A minibinder on a GPW/gp25 family protein, one variant at a time

The target is a GPW/gp25 family protein from Cyanophyceae, and the sequence shown may be only one domain of it.

Target sequence: MTGRKNLVQAVLNRLHTRQGELAELGHPDYGSRLHELMGELNSDRTRRLAELYLRQCLAQESRIAEVVEVSFEPPQRDLGLQTTLAAQVILRPVDELATIVLNVTLAL

The binder is a minibinder of 81 residues.

Starting design: SKVNLYIRVLKRILDPVKIAEKQGHDGGFDADLVRMIRKKAKKWKHGKEIYEVLSKVVDNEDYDEKDLQKAIDELKEIAAQ

A model of the two together, with the target as the first chain:
Amino acid sequence: MTGRKNLVQAVLNRLHTRQGELAELGHPDYGSRLHELMGELNSDRTRRLAELYLRQCLAQESRIAEVVEVSFEPPQRDLGLQTTLAAQVILRPVDELATIVLNVTLAL
Amino acid sequence: SKVNLYIRVLKRILDPVKIAEKQGHDGGFDADLVRMIRKKAKKWKHGKEIYEVLSKVVDNEDYDEKDLQKAIDELKEIAAQ
Repeated sequence: MTGRKNLVQAVLNRLHTRQGELAELGHPDYGSRLHELMGELNSDRTRRLAELYLRQCLAQESRIAEVVEVSFEPPQRDLGLQTTLAAQVILRPVDELATIVLNVTLAL
Repeated sequence: SKVNLYIRVLKRILDPVKIAEKQGHDGGFDADLVRMIRKKAKKWKHGKEIYEVLSKVVDNEDYDEKDLQKAIDELKEIAAQ
């Protein structure tokens, strides 16, 4: 199936699954490495790694032609935003000109 | 237990639906993930039963949260055996 039907759900499921978690079911590569950032502060380094891991995970999804942009909200003064990453991902599905804007929040 | 992994995946499908809908996206369910984990289900203890439960989900073009929860409950019964 091409286009946007269930694509957002597929992306979210892949992002929220730890890579390796489904190895025992025969799918060792499914998922993301985002969980490796648990325990880190919302620093420039952490955000750069998060972008890398987001892009690596999304590359697994054949219905995505392009990850146009990954951006992050800057950390705020309170501890709640120091322990979370708020990312915006702009992606373009295959065979479409229109983009999808997806917001992803990670607990660190 | 392998059955517990299947349960975890189905629950994971339920959680992001609300996130996608709050952001104004089509909340369609990820049947492809269910098909993916179904591929090798028959290899495990109770694998034929697991395969059948997962097939009910992917064969229903318009399944809803109640259908997915029913599948989770059926898998929990299998896990208790």

In the starting model, the binder's first helix lies over target helices. Its Leu5 and Tyr6 rest against the target's Leu25, Arg8 and Arg12 form salt bridges with target Glu21, and Pro16 sits on target Leu12. Near the end of that helix, Gln23 hydrogen-bonds to the backbone of target Asn103. In the loop that follows, His25 meets the target strand at Val101, and Asp30 hydrogen-bonds to target Asn13. The second helix brings Leu33, Met36 and Ile37 against target Asn13, His27, Tyr30 and Leu25.

No laboratory measurement stands behind any of this: the structures are computed, and each effect is called from a structure prediction model's own judgement of the interface. Each variant below is compared with the running best, which at first is the starting design.

Does D30M, in the loop between the first two binder helices, reduce the binder's affinity for the target? Yes, it is predicted to reduce it, by a large margin. Asp30 touches target Ala10 and hydrogen-bonds to target Asn13. Met30 still reaches Ala10 and gains Gln9, partly through its backbone, but the bond to Asn13 is gone. A likely reason is that methionine has no charged group to offer a polar neighbour. The starting design remains the running best.

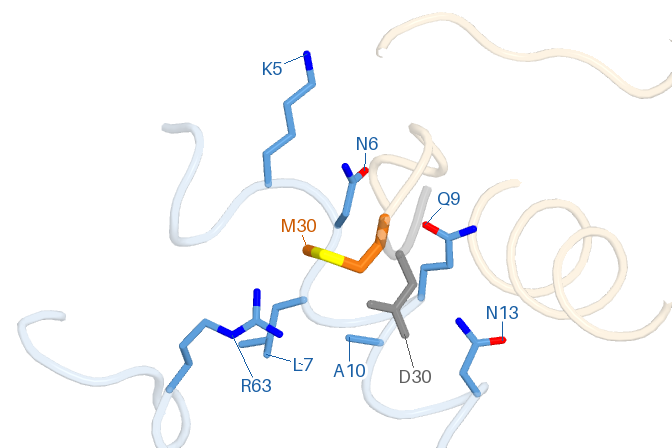
Close-up of D30M, with the old side chain in gray, the new one in orange and target residues, including Gln9, Ala10 and Asn13, in blue. Here and below, any dashes link polar atoms that lie close in one sampled model; a bond that most other predictions lack is treated as absent in the text.

Would the M36Q variant, changed in the second helix, be a stronger or a weaker candidate for binding the target? Weaker, the prediction says, though not drastically so. Met36 lies against target His27 and Tyr30, and its backbone hydrogen-bonds to His27. Gln36 keeps only a contact with His27. Glutamine is about as long but polar, so it probably covers the Tyr30 ring less well. The running best is unchanged.

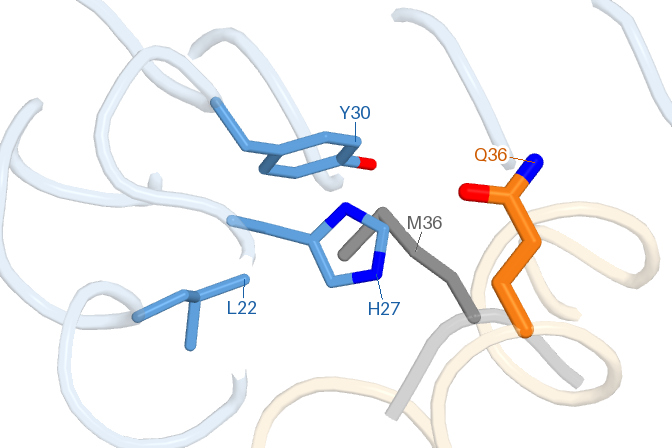
Close-up of M36Q, with target residues Leu22, His27 and Tyr30.

Take two loop mutations together, H25Y/F29Y: affinity-enhancing, affinity-reducing or affinity-neutral? Affinity-enhancing, by a plain margin in the prediction. His25 touches target Val8 and hydrogen-bonds to the backbone of Val101. Tyr25 keeps both and adds target Ile100, perhaps because its side chain is larger. Residue 29 holds target Asn6 through its backbone before and after. The mutations came together, so neither can claim the gain. This variant becomes the running best.

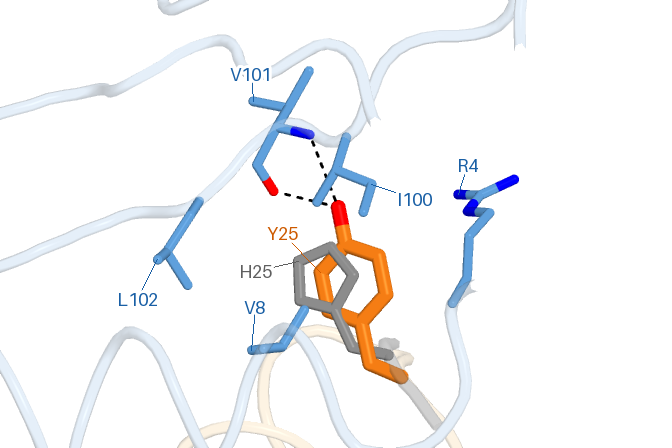
Close-up of H25Y, with target residues including Val8, Ile100 and Val101.

Does K2S/Y29H/M36T reduce the binder's affinity for the target? Yes, the computed drop is large. Lys2, at the start of the first helix, rests on target Glu24 and Leu25, while Ser2 has no lasting contact. His29 keeps the backbone bond to target Asn6. Thr36 touches His27 but loses Tyr30, plausibly because threonine is too short to cover both. The three mutations can't be separated, and the running best stays.

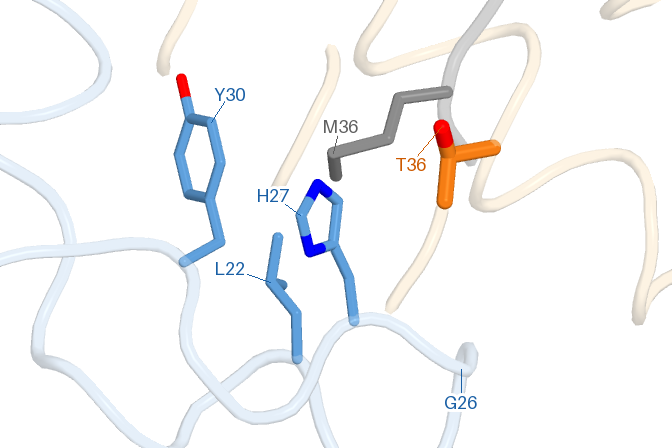
Close-up of M36T, with target residues Leu22, Gly26, His27 and Tyr30.

Would the K40H variant, changed further along the second helix, be a stronger or a weaker candidate for binding the target? Weaker, by a plain predicted margin. Lys40 hydrogen-bonds to the backbone of target Gly26 and lies against that residue. His40 makes only glancing contact with Leu25, Gly26 and His27. Histidine is shorter than lysine, which may be why the bond is lost. The running best is unchanged.

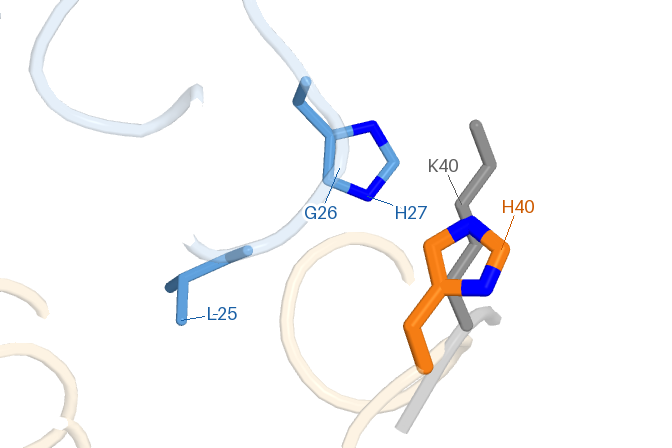
Close-up of K40H, with target residues Leu25, Gly26 and His27.

Categorise D30V/W44Y, one mutation in the first loop and one in a later loop: affinity-enhancing, affinity-reducing or affinity-neutral? Affinity-reducing, and strongly so in the prediction. Asp30 touches target Gln9 and Ala10 and hydrogen-bonds to Asn13; Val30 keeps only Gln9. Tyr44 still lies on target Leu25, as Trp44 did. Valine can't form a side-chain hydrogen bond, which may account for part of the loss, but the pair was tested together. The running best stays.

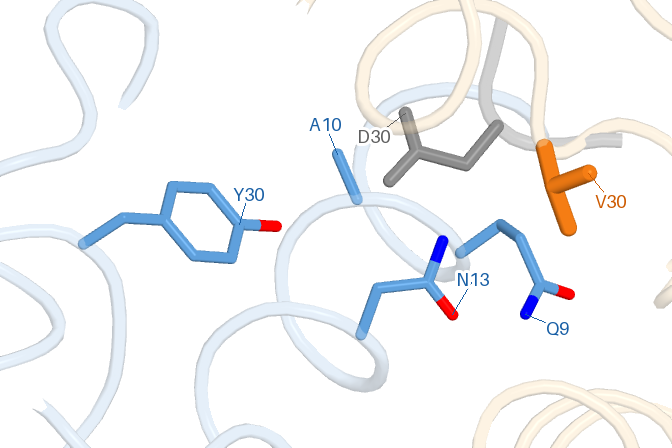
Close-up of D30V, with target residues Gln9, Ala10, Asn13 and Tyr30.

Does L68I, in the fourth helix, reduce the binder's affinity for the target? No, it is predicted to leave it about as it was. Neither Leu68 nor Ile68 has a lasting contact with the target, and the two side chains are similar in size and greasiness, so a small effect is unsurprising. The running best is kept.

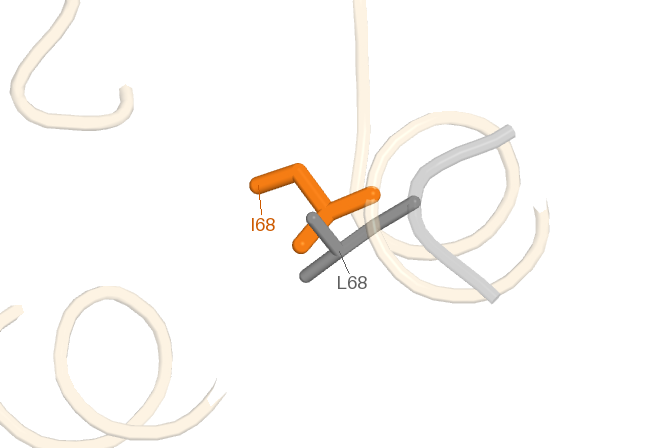
Close-up of L68I, where no target residue is near enough to be drawn.

Would the R8K/D30F/K40M variant be a stronger or a weaker candidate for binding the target? Much weaker, according to the prediction. In the running best, Arg8 only grazes target Glu21, Asp30 bonds to Asn13, and Lys40 bonds to the Gly26 backbone. The model can't place this variant reliably, so its new contacts can't be read and the blame can't be divided. What is certain is that D30F and K40M both remove a charge. The running best stays.

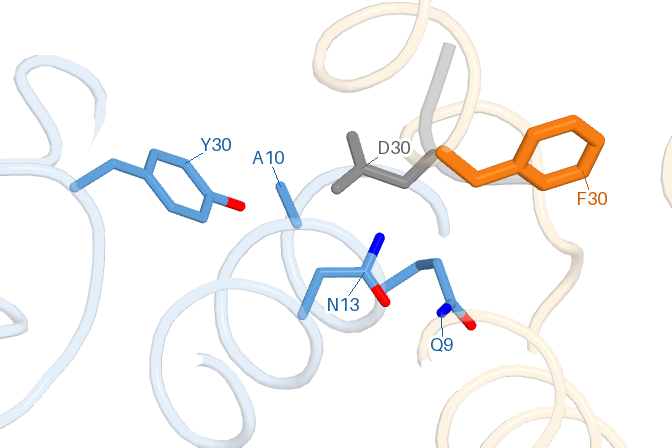
Close-up of D30F, with target residues Gln9, Ala10, Asn13 and Tyr30.

Is Y6W/L33M/I37W, spread over the first two helices, affinity-enhancing, affinity-reducing or affinity-neutral? Affinity-reducing, again by a large predicted margin. Tyr6 and Ile37 both lie against target Leu25, and Leu33 sits on Asn13 and Tyr30. Here too the model settles on no trustworthy placement. Two much larger tryptophans may crowd the surface around Leu25, but the contacts can't confirm it. The running best is unchanged.

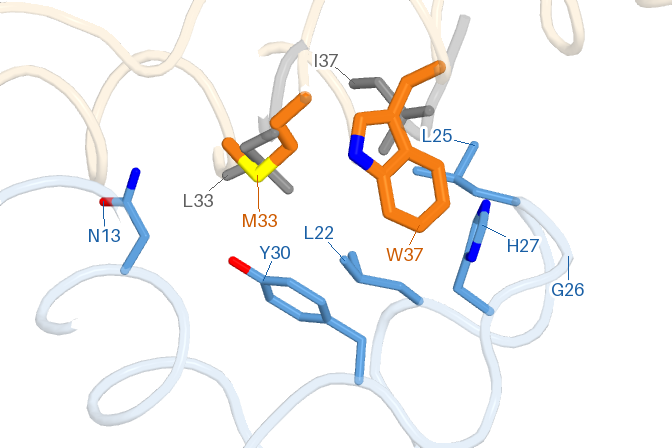
Close-up of L33M and I37W, with target residues including Asn13, Leu25 and Tyr30.

Does Y6W/D30E/K40Q reduce the binder's affinity for the target? Yes, and the predicted loss is large. Trp6 still touches target Leu25. Glu30 gains a salt bridge with target Arg63 but gives up the bond to Asn13. Gln40 leaves the Gly26 backbone and rests on Leu25 instead. Keeping the negative charge at position 30 doesn't rescue this combination, and no single mutation can be held responsible. The running best stays.

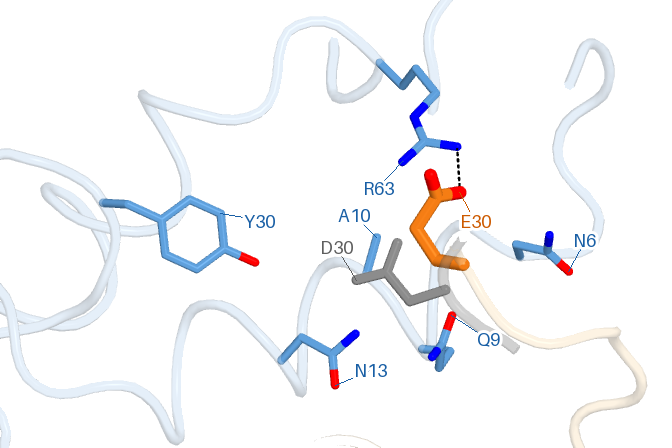
Close-up of D30E, with target residues including Gln9, Ala10, Asn13 and Arg63.

Would the G27N variant, changed in the first loop, be a stronger or a weaker candidate for binding the target? Weaker, by a plain margin in the prediction. Gly27 lightly brushes target Asn6 and Gln9; Asn27 brushes Lys5, Val8 and Gln9 just as lightly. These contacts don't explain the result. The running best is unchanged.

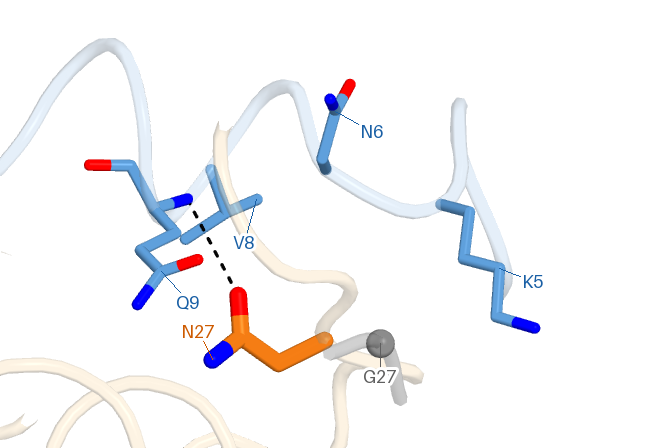
Close-up of G27N, with target residues Lys5, Asn6, Val8 and Gln9.

Categorise R8K/V17I/L68I, two mutations in the first helix and one in the fourth: affinity-enhancing, affinity-reducing or affinity-neutral? Affinity-enhancing, by a plain predicted margin. Lys8 forms a salt bridge with target Glu21, which Arg8 was only grazing. Ile17 touches Gln9 as lightly as Val17 did, and residue 68 stays clear of the target. Asp30, itself unaltered, trades its bond to Asn13 for a salt bridge with Arg63. The pairing of opposite charges at Glu21 may help, though L68I alone was neutral and the other two were not separated. This variant becomes the running best.

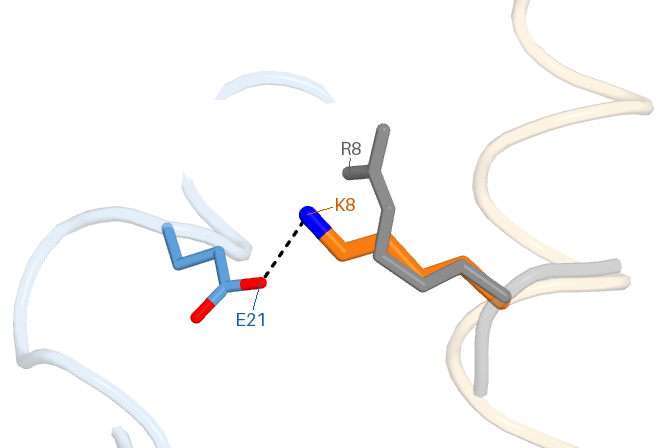
Close-up of R8K, with target residue Glu21.

Does Y6F, a single mutation in the first helix, reduce the binder's affinity for the target? Yes, and by a lot in the prediction. Phe6 still lies on target Leu25, as Tyr6 did. The only chemical difference is the lost hydroxyl, yet no bond from it to the target is seen. Elsewhere Lys40 lets go of the Gly26 backbone, but the contacts don't show why. The running best stays.

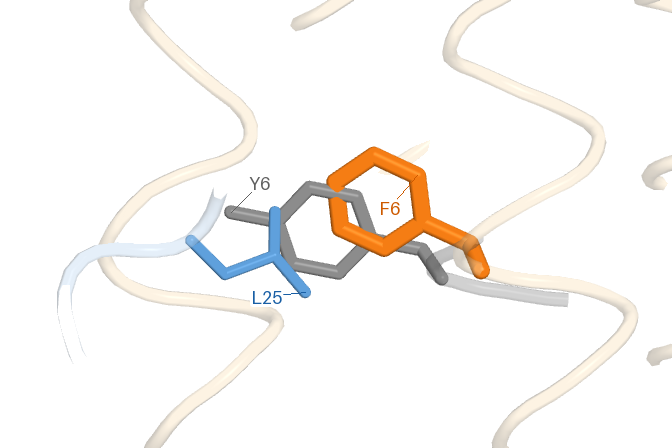
Close-up of Y6F, with target residue Leu25.

Would the I17V/D30N/D32F variant be a stronger or a weaker candidate for binding the target? Much weaker, it is predicted. In the running best, Asp30 and Asp32, at the start of the second helix, both form salt bridges with target Arg63. Asn30 and Phe32 carry no charge, so both bridges vanish, a probable part of the loss. Val17 still touches Gln9. The three mutations came together, and the running best is unchanged.

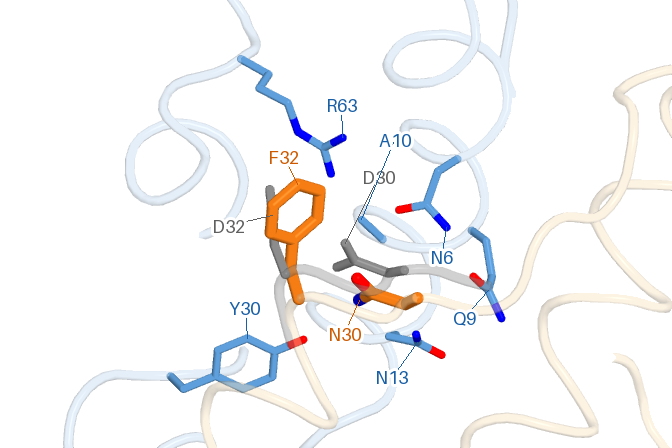
Close-up of D30N and D32F, with target residues including Gln9, Ala10 and Arg63.

Categorise L5V/Y25L/M36Q: affinity-enhancing, affinity-reducing or affinity-neutral? Affinity-reducing, by a large margin in the model's view. Val5 still meets target Leu25 and adds Glu24. Leu25 of the binder keeps target Val8 but loses Ile100 and Val101, including the bond to the Val101 backbone, which a nonpolar side chain can't make. Gln36 keeps its backbone bond to His27 but no longer covers Tyr30. The shares can't be divided, and the running best stays.

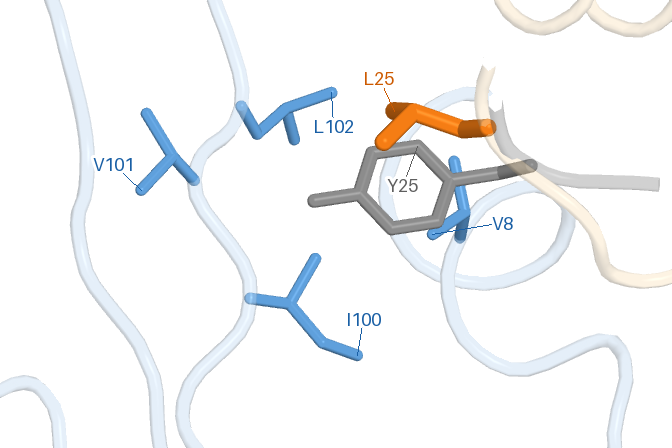
Close-up of Y25L, with target residues Val8, Ile100, Val101 and Leu102.

Does L5K/Q23H/W44V reduce the binder's affinity for the target? Yes, with a large predicted drop. Lys5 still lies along target Leu25 and now Glu24. His23 loses the bond to the Asn103 backbone and only skims Val101. Val44 drops Leu25 for a slight touch of Glu24, perhaps because it is so much smaller than tryptophan. Which mutation matters most is unknown. The running best is unchanged.

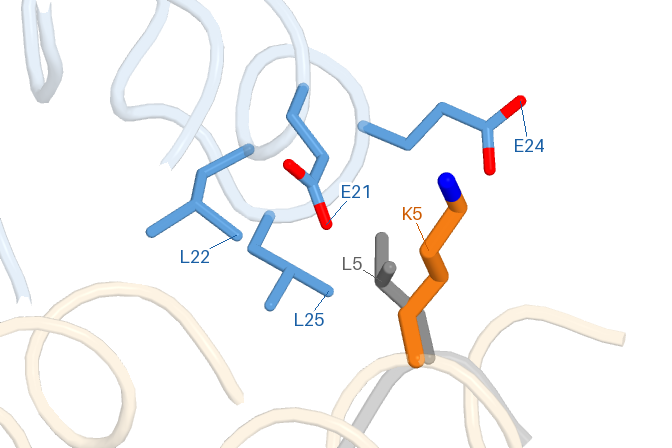
Close-up of L5K, with target residues Glu21, Leu22, Glu24 and Leu25.

Would the Y25D variant be a stronger or a weaker candidate for binding the target? Neither; the prediction rates it about equal. Asp25 keeps target Val8 but loses Ile100 and Val101, and Gln23 lets go of Asn103. In partial exchange, Leu5 gains Leu22 and Asp30 bonds to Asn13 again, though its bridge to Arg63 goes. These gains may offset the losses. The running best is kept.

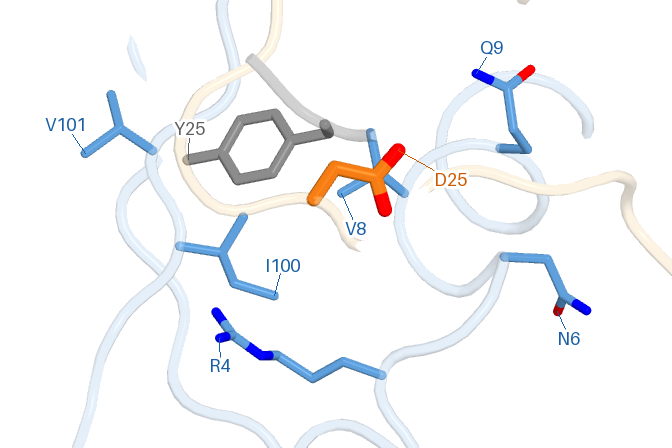
Close-up of Y25D, with target residues including Val8, Ile100 and Val101.

Is P16L, in the first helix, affinity-enhancing, affinity-reducing or affinity-neutral? Affinity-enhancing, by a plain predicted margin. Pro16 touches target Gln9 and Leu12. Leu16 keeps Leu12 and exchanges Gln9 for Asn13 and His16, probably helped by its longer, more flexible side chain. Nearby, Arg12 also gains His16. Some contacts are lost, including the backbone bond from Tyr29 to Asn6. This variant becomes the running best.

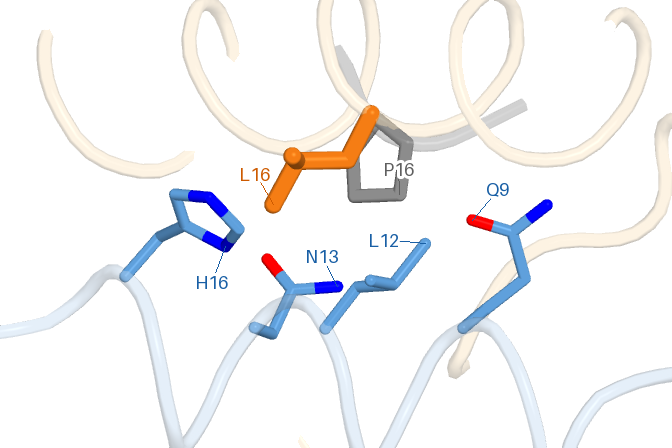
Close-up of P16L, with target residues Gln9, Leu12, Asn13 and His16.

That was the last variant, so the overall best design is the one carrying R8K/P16L/V17I/H25Y/F29Y/L68I. It is predicted to be far better than the starting design.

Final design: SKVNLYIKVLKRILDLIKIAEKQGYDGGYDADLVRMIRKKAKKWKHGKEIYEVLSKVVDNEDYDEKDIQKAIDELKEIAAQ

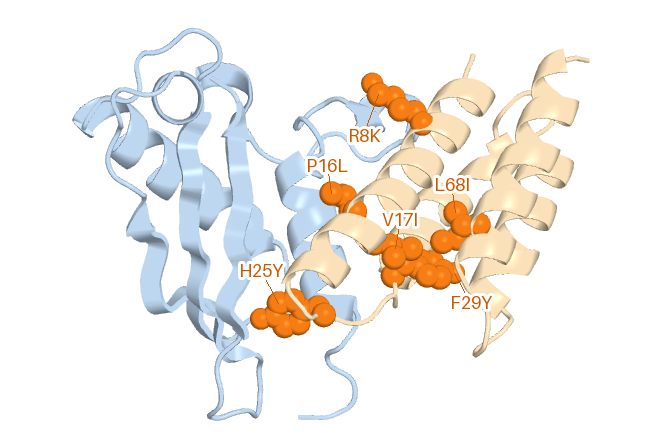
The whole final complex, with the target in pale blue, the binder in pale orange and the side chains that differ from the start as orange spheres.

What does this target want from a binder? The predictions favor a greasy first helix with charge at chosen points. Around target Leu25, they favor keeping Tyr6: losing only its hydroxyl was costly, for reasons the contacts don't show. Leu5, Ile37 and Trp44 also meet Leu25, but their replacements were tested only in combinations. At position 16, a flexible nonpolar side chain such as leucine is favored over proline. Facing Glu21, a positive charge fits, from Lys8 and Arg12, though the benefit of R8K was never isolated.

Position 30 favors aspartate, which can pair with target Asn13 or Arg63. Methionine alone was much worse there, and valine, phenylalanine, glutamate and asparagine all appeared in much weaker combinations. Asp32 adds a second negative charge near Arg63, but was changed only alongside others.

On the second helix, position 36 favors methionine, long and nonpolar, over His27 and Tyr30, and position 40 favors lysine, which reaches the Gly26 backbone. Position 25 is more forgiving: tyrosine came in with a gain, yet aspartate did about as well. Gly27 is best left alone, and position 68, away from the target, matters little. Above all, the predictions advise against putting nonpolar side chains at position 30 or shortening the reach at positions 36 and 40. Whether any of these designs truly binds remains unknown.